A tryptophan on one of the target's strands stands out at this site, which also takes in neighbouring helices and loops. The target is a LacI-family transcriptional regulator from Lentilactobacillus, and the binder is a helical miniprotein of 70 residues. All structures and binding effects described here come from computation, not experiment.

Target sequence: MSTPTKNSKTGNFWLGRLIFQFLTAWIRSLYFLGEILMSTIREIAKIAGVSPSLVSRIINNDPSLRVSDQTRRTVKQVISQTNYVVKHGSRNEIIILMAISQQRQSQDLYFSNLHNDILYHCKNNNLKVLKTIWLPDEDQIANLDKVSGVMVVGPFTASTIVKIKQVARSFVLVDDNTSVPNINQVKSNFDTITNTILNGFWHRSREKIAFIGGSIIRISGAGKNWGNLIDIRLATYYEWIRKHSFAPDILNVGLTIADGQKAATQLLARKKENPYAFPNAIVALNDMIARGLVDELTESGIRIPEDVSLVGFDDLSITRIRKPTITSVNIPTNGIANAAVRLLRDQLNKSIFGNNIITVPGKLIYRDSFPEKVN

Starting binder: SKELEKLIKEYKKKIRKAIKKFEDVLGKKVAKKLRKDLKKAKTPEELLAVVIDMVDELKIAEIKIYGGIN

Modelled complex:
Amino acid sequence: MSTPTKNSKTGNFWLGRLIFQFLTAWIRSLYFLGEILMSTIREIAKIAGVSPSLVSRIINNDPSLRVSDQTRRTVKQVISQTNYVVKHGSRNEIIILMAISQQRQSQDLYFSNLHNDILYHCKNNNLKVLKTIWLPDEDQIANLDKVSGVMVVGPFTASTIVKIKQVARSFVLVDDNTSVPNINQVKSNFDTITNTILNGFWHRSREKIAFIGGSIIRISGAGKNWGNLIDIRLATYYEWIRKHSFAPDILNVGLTIADGQKAATQLLARKKENPYAFPNAIVALNDMIARGLVDELTESGIRIPEDVSLVGFDDLSITRIRKPTITSVNIPTNGIANAAVRLLRDQLNKSIFGNNIITVPGKLIYRDSFPEKVN
Amino acid sequence: SKELEKLIKEYKKKIRKAIKKFEDVLGKKVAKKLRKDLKKAKTPEELLAVVIDMVDELKIAEIKIYGGIN
Repeated sequence: MSTPTKNSKTGNFWLGRLIFQFLTAWIRSLYFLGEILMSTIREIAKIAGVSPSLVSRIINNDPSLRVSDQTRRTVKQVISQTNYVVKHGSRNEIIILMAISQQRQSQDLYFSNLHNDILYHCKNNNLKVLKTIWLPDEDQIANLDKVSGVMVVGPFTASTIVKIKQVARSFVLVDDNTSVPNINQVKSNFDTITNTILNGFWHRSREKIAFIGGSIIRISGAGKNWGNLIDIRLATYYEWIRKHSFAPDILNVGLTIADGQKAATQLLARKKENPYAFPNAIVALNDMIARGLVDELTESGIRIPEDVSLVGFDDLSITRIRKPTITSVNIPTNGIANAAVRLLRDQLNKSIFGNNIITVPGKLIYRDSFPEKVN
Repeated sequence: SKELEKLIKEYKKKIRKAIKKFEDVLGKKVAKKLRKDLKKAKTPEELLAVVIDMVDELKIAEIKIYGGIN
């Protein structure tokens, strides 16, 4: 009974058995779903007396299509009668969906940089971004068929991703967190890098590891908090801690330098009450938190990395502007954005088949707060 | 089509039982949302999405219970 749960994603045996039962039956059901979706276009074609290809081209406003005005009216009338949702927009018009608020983006430079890089690469690939929608609601999702493609950024619930997939003509998901199968996705390797950081701490006998930052990202398909998601870095930290039978230590703070300073104050108060409650390694969710932690801890006489080693994320300039410099993860938002925009473009041009998962890995950049191993 | 409808009904029943079984861990608000999503679900992919969302909620609950959050 010392063996941990079989599947780290579930965390317990009974949940794994339920999911396995559903997974063993899904292949038949997914095959039937594909046939049902194709039958809608075929039904319109049958009623209108034309080919399914012609129906698709009329629906998609194909400029190369040469048909009579009467034929075009007939197909459009049948579409109206069948309540088929007509997908509008030019082949190059897209919408960006962001799984975070615009306020959160102003505090999280990863999402700000990623959004800007997506806009840049869309421009360079002749994709017109009509708008960005922050925390989309059900009506905004229901209207995604009005554009040729959708760039979906950040952690959405599985139910929301499936709704987007059902409505959108083409889409790409930019997120590390999803378990939804059969989607075109671009991701980084946050789980691998987080494990590398934690193993690095462990190999240097740093076993009191704290995770500092936001722990839960909440997204709903209605623009309200209808479901919860967990950051993949926090999920990785928790599974790693449990696997090694260490005590988890999670501080929920905001995302700013000031919030990092508050976290440091809490840790120092803990140390005063119980010296064993002070961590000897910290994973900070981002460099803003990391900078605030390092500044406050060093001002109070804590030595970094000697008393506590620390790693952040984003590789922002604030990691380098003063000593101790901060070990951080370079996140290739330009590469992620380029891959995502090209994957969406290729769907719109019908030059790619199936569902593709593209990984654009981040890089751990060693600095003073956790230097590269010398042994 | 009739075989698909039968499978959907069968798996809705299994998922509904799971929501009830785990409600004390999930919490009433989460269980209510999952039941609403399940009621709306008409396709196998939608059913799978409900299961994935429930697994995610159970993992969050596990971390709240055992994660040492301060």

At the start, the binder's second helix rests Lys33 against that tryptophan, target Trp226. Its third helix supplies most of the interface, running from target Val162 and Gln166 past Ala158 to Ile230 and Tyr238.

## Mutant 1

Glu45Phe, Asp53Tyr and Gly67Leu together have a strongly negative predicted effect. No reliable pose emerges, so there are no new contacts to compare. In the starting design, binder Glu45 forms a salt bridge with target Lys165, and binder Asp53 hydrogen-bonds to target Ser159 and the backbone at Ala158 and Ser159. Aromatic rings cannot readily reproduce these charged interactions. Binder Gly67 lies close to target Tyr238, where leucine might also cause crowding.

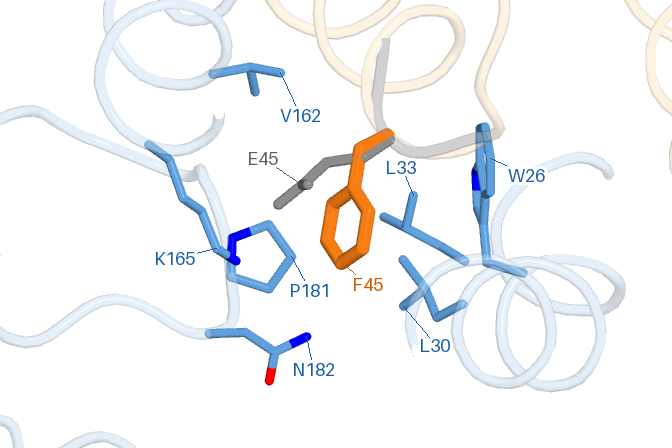
Glu45Phe laid onto the earlier pose near target Val162, Lys165 and Pro181, with the old side chain gray, the new one orange and target residues blue. Each close-up shows one of several predicted models, with close polar atoms joined by dashes; the text goes by what most predictions agree on, which may be fewer bonds.

## Mutant 2

With Lys33Gln, Glu45Gln and Leu48Gly, the binder outperforms the starting design in silico by a wide margin. The pose shifts. Binder Gln45 leaves target Lys165 to lie against Tyr31 and Gly34, making a backbone hydrogen bond with Tyr31. Binder position 48, which rested on target Pro181, now only grazes Ile27, Leu30 and Tyr31, while binder Gln33 stays on target Trp226.

The first helix also engages: binder Leu4, Leu7 and Tyr11 meet target Leu37, Leu33 and Trp26, respectively. Removing the leucine side chain may let this hydrophobic target helix settle closer, though no replacement is tested alone. The new packing apparently outweighs the lost salt bridges, including that from binder Lys59 to target Glu239. All three replacements carry forward.

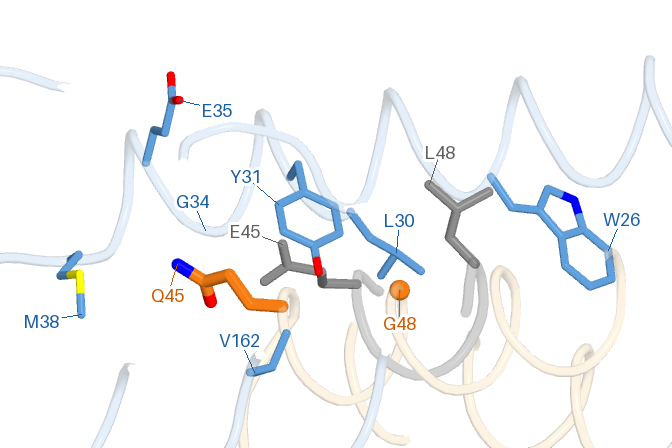
Glu45Gln and Leu48Gly with target Trp26, Leu30, Tyr31, Gly34 and Val162.

## Mutant 3

Leu7Ala, Val25Leu and Glu57Asn are expected to hurt greatly relative to the best design so far. Binder Ala7 scarcely reaches target Leu33, and binder Tyr11 and Pro44 lose target Trp26 and Leu30. Binder Asn57 gives up glutamate's hydrogen bond to the backbone of target Asn228, while position 25 has no lasting contact either way. Thinner hydrophobic packing is a plausible cause, and the return of the salt bridge to target Glu239 does not compensate.

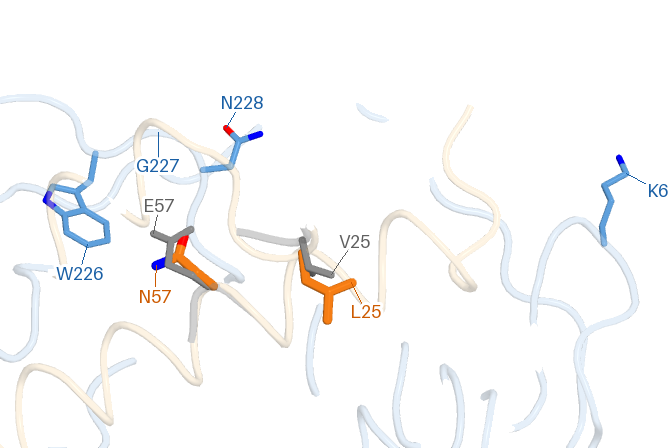
Glu57Asn and Val25Leu with target Lys6, Trp226, Gly227 and Asn228.

## Mutant 4

The mutant carrying Leu7His, Lys21Gln, Gln45Phe and Ala49His underperforms badly in silico. Binder Phe45 spreads onto target Glu35, Met38 and Val162, and binder His49 hydrogen-bonds to target Tyr31. However, binder His7 largely releases target Leu33, and binder Gln21 loses target Thr3. Hydrogen bonds also disappear from binder Thr43 to target Gln166 and from binder Asp53 to the target Ala158 backbone. The larger side chains may gain their own contacts by pushing their neighbours away from the target.

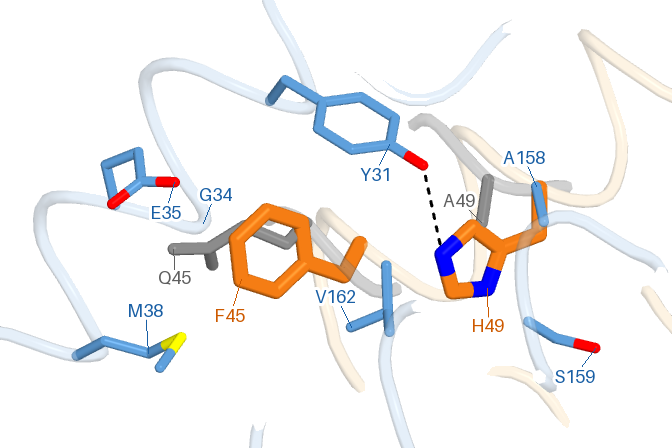
Gln45Phe and Ala49His with target Tyr31, Gly34, Met38, Ala158 and Val162.

## Mutant 5

For Lys14Tyr, Lys36Asn, Ile63Tyr and Tyr66Asn, the predicted effect is sharply negative. Binder Tyr14 keeps target Trp26, and binder Asn36 loses only a marginal contact with target Glu138. Further along, binder Tyr63 adds target Ala235 to its partners, but binder Asn66 no longer packs against target Phe13. Binder Glu62 also loses its hydrogen bond and packing with target Tyr238, suggesting that the far end of the third helix fits less well.

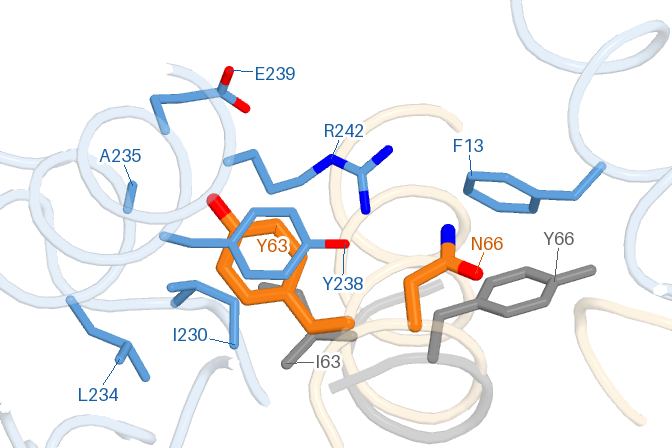
Tyr66Asn and Ile63Tyr with target Phe13, Ile230, Ala235 and Tyr238.

## Mutant 6

Phe22Met, Leu47Ala, Glu62Asp and Tyr66Met leave the binder far behind the best design so far in silico. Binder Asp62 retains the hydrogen bond to target Tyr238 and gains a salt bridge with Arg17. Binder Met22 stays on target Ile19, and binder Met66 trades target Phe13 for Tyr238. The clearer losses are hydrophobic: binder Ala47 cannot reach target Leu30, and binder Ala18 and Val55 come off target Trp26 and Leu23. That packing may matter more than the added charge pair.

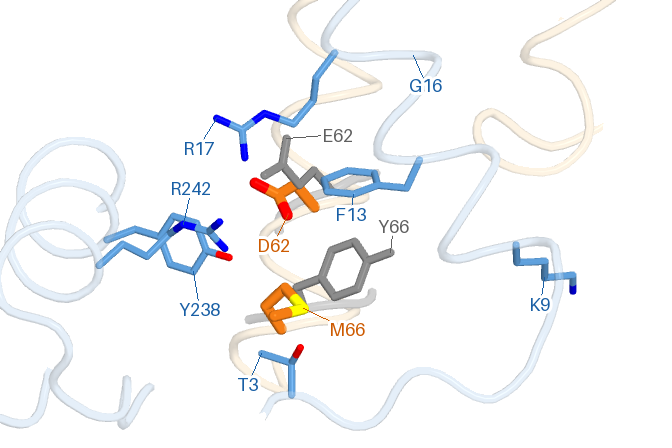
Glu62Asp and Tyr66Met with target Phe13, Arg17 and Tyr238.

## Mutant 7

Combining Gln45Glu, Asp53Lys and Glu62Lys is expected to hurt severely. The binder adopts a different pose, with Glu45 on target Ile19, Lys62 on target Leu37 and Lys53 without a stable partner. Lysine cannot accept the hydrogen bonds that the two acidic side chains could take from target Ser159 and Tyr238. Losing both anchors would plausibly dislodge the helix, although the restored glutamate may contribute.

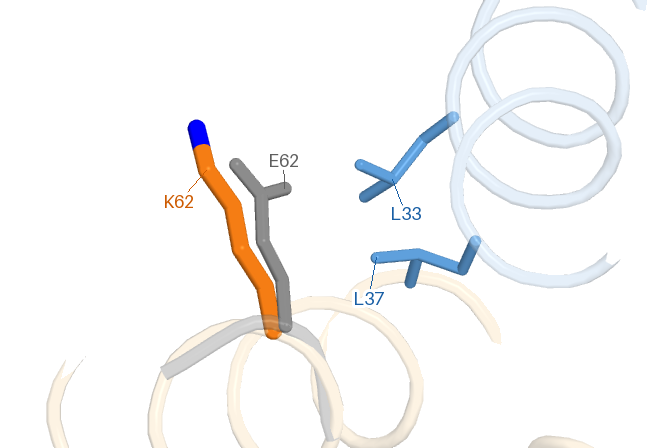
Glu62Lys with target Leu33 and Leu37, with the old binder laid onto the new pose.

## Mutant 8

Lys36Tyr, Lys40Glu, Glu46Gln and Glu57Asn have a clearly positive predicted effect. Binder Glu40 abandons the salt bridge to target Glu138, but binder Tyr36 now hydrogen-bonds to that residue. Binder Gln46 adds a hydrogen bond to its packing on target Gln166, a natural pairing because amides both donate and accept. Binder Leu58 gains target Phe20.

Binder Asn57 again loses the bond to target Asn228. Since Glu57Asn also appears in mutant 3, that bond seems dispensable, at least in this combination. All four replacements carry forward into the new best design so far.

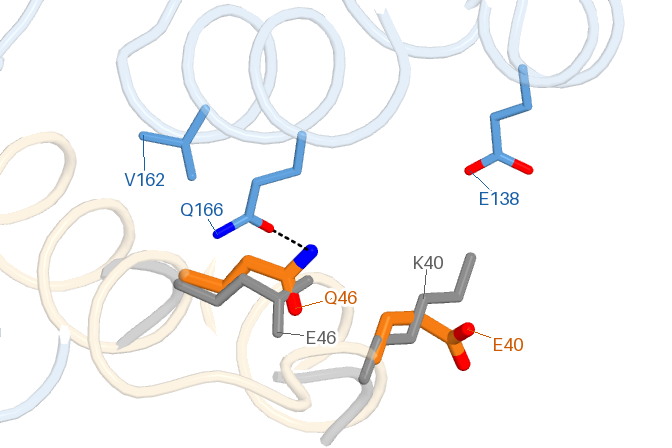
Glu46Gln and Lys40Glu with target Glu138, Val162 and Gln166.

## Mutant 9

Tyr36Asp, Leu47Met, Ile63Gly and Tyr66Phe together underperform in silico. Binder Asp36 loses the hydrogen bond to target Glu138, whose charge it now shares. Binder Gly63 removes the side chain that covered target Ile230 and Tyr238, and binder Glu62 loses its bond to that tyrosine. These losses probably outweigh binder Phe66 settling against target Met1 and Tyr238. Binder Met47 preserves the contact with target Leu30.

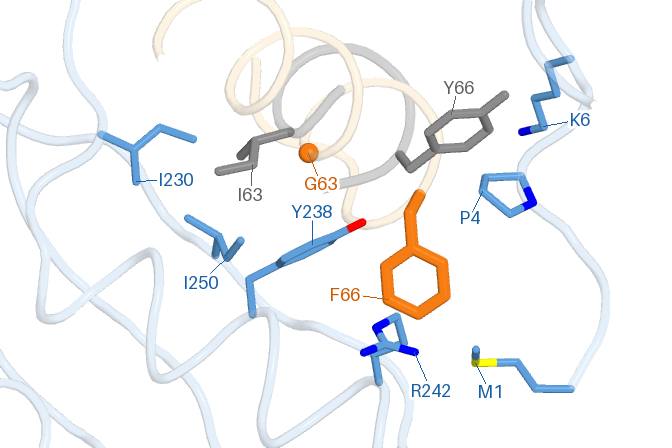
Tyr66Phe and Ile63Gly with target Met1, Ile230 and Tyr238.

## Mutant 10

A large negative effect is predicted for Gln45Arg, Leu47Val, Asp56Asn and Tyr66Gln. Binder Arg45 loses the backbone hydrogen bond with target Tyr31 and approaches target Lys165, placing positive charges together. Binder Val47, like alanine earlier, appears too short for target Leu30. Binder Asn56 gains a bond to the target Asn228 backbone, and binder Gln66 remains peripheral. Elsewhere, contacts with target Trp26, Leu33 and Gln166 are lost, so repulsion and looser packing may both contribute.

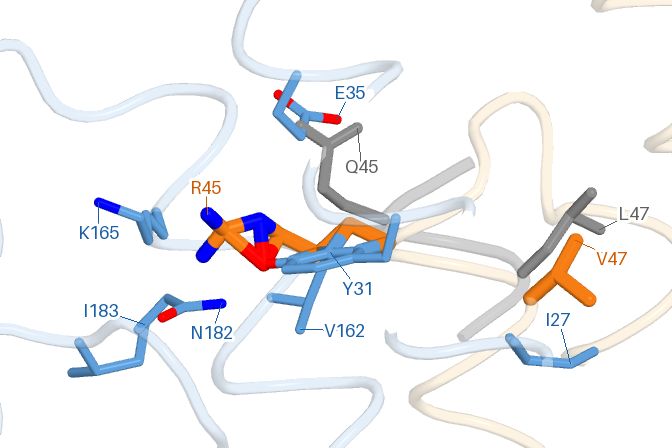
Gln45Arg and Leu47Val with target Ile27, Tyr31, Val162 and Lys165.

## Mutant 11

Phe22Met, Tyr36His and Thr43Ile are expected to hurt substantially. The complex cannot be placed reliably, leaving only the old contacts as clues. Binder Phe22 rested on target Ile19, while binder Tyr36 and Thr43 hydrogen-bonded to target Glu138 and Gln166. Histidine may be too short to stand in for tyrosine. Isoleucine lacks threonine's hydroxyl, which may also cap the start of the third helix.

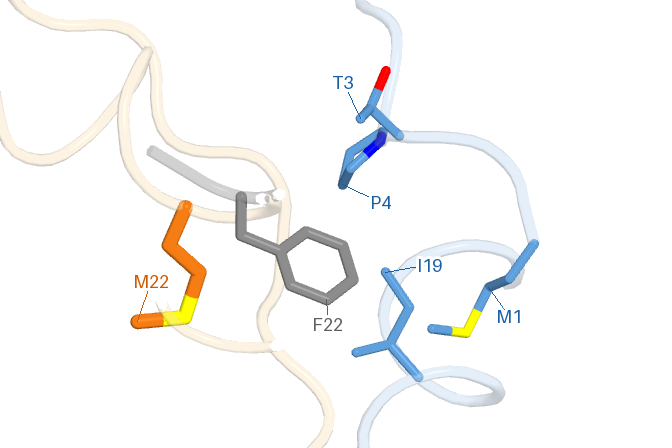
Phe22Met laid onto the earlier pose near target Met1, Pro4 and Ile19.

## Mutant 12

With Leu47Gln, Asp56Ala, Leu58Phe and Lys64Ser, predicted binding is essentially unchanged. Binder Gln47 still reaches target Leu30, suggesting that length matters more here than a wholly nonpolar side chain. Binder Phe58 exchanges target Phe20 for Ile19 and Leu23, staying on hydrophobic ground. Binder positions 56 and 64 make little contact before or after. These replacements are not kept.

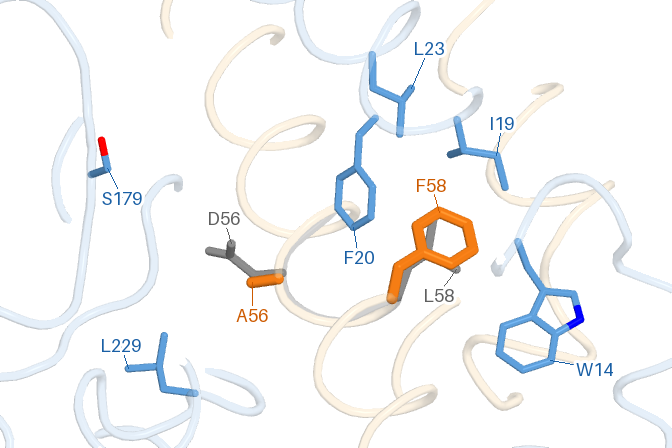
Leu58Phe and Asp56Ala with target Ile19, Phe20, Leu23, Ser179 and Leu229.

## Mutant 13

The set Val30Leu, Ala49Pro and Ile60Phe performs far worse in silico. It yields no dependable pose. Binder Ala49 had fitted against target Ala158, Ser159 and Val162, and proline would probably distort the helix there. Phenylalanine at binder position 60 may be too bulky for target Leu229 and Ile230. Binder Val30 only brushed target Trp226, so its contacts explain little.

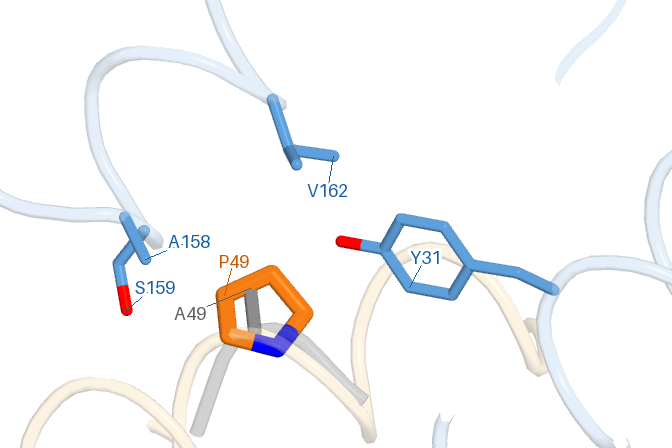
Ala49Pro with target Tyr31, Ala158, Ser159 and Val162.

## The resulting design

Mutant 8 is the best overall, with a confidently modelled interface and far better predicted binding than the start. It carries Lys33Gln, Lys36Tyr, Lys40Glu, Glu45Gln, Glu46Gln, Leu48Gly and Glu57Asn.

Final binder: SKELEKLIKEYKKKIRKAIKKFEDVLGKKVAKQLRYDLKEAKTPQQLGAVVIDMVDNLKIAEIKIYGGIN

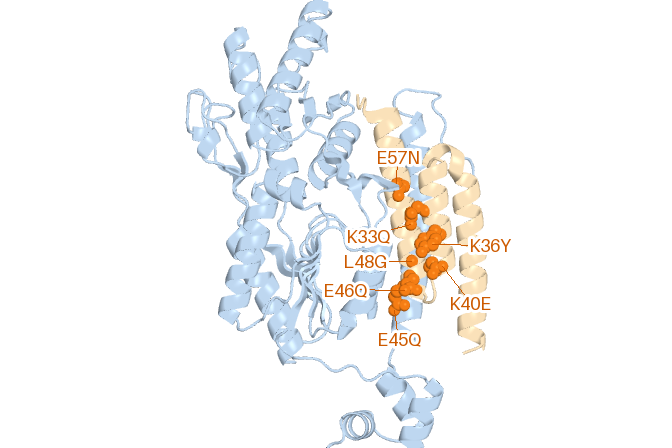
The final complex, with the target pale blue, the binder pale orange and the side chains that differ from the start as orange spheres.

## What the target wants

Because replacements always come in groups, these preferences are inferences. The predictions favor broad coverage of the hydrophobic target helix from Ile19 to Leu37. That means leucine at binder position 7, tyrosine at 11, a side chain long enough to reach target Leu30 at 47, and small residues at 48 and 49. Isoleucines at binder positions 60 and 63 cover target Ile230.

They also favor well-placed polar partners: binder Asp53 for target Ser159, Glu62 for target Tyr238 and Arg17, Tyr36 for target Glu138, Gln45 beside target Tyr31, and Thr43 and Gln46 for target Gln166. The predictions argue against shortening binder residues 7, 47 or 63, putting bulk or charge at 45, placing histidine or proline at 49, and reversing the charges at 53 and 62.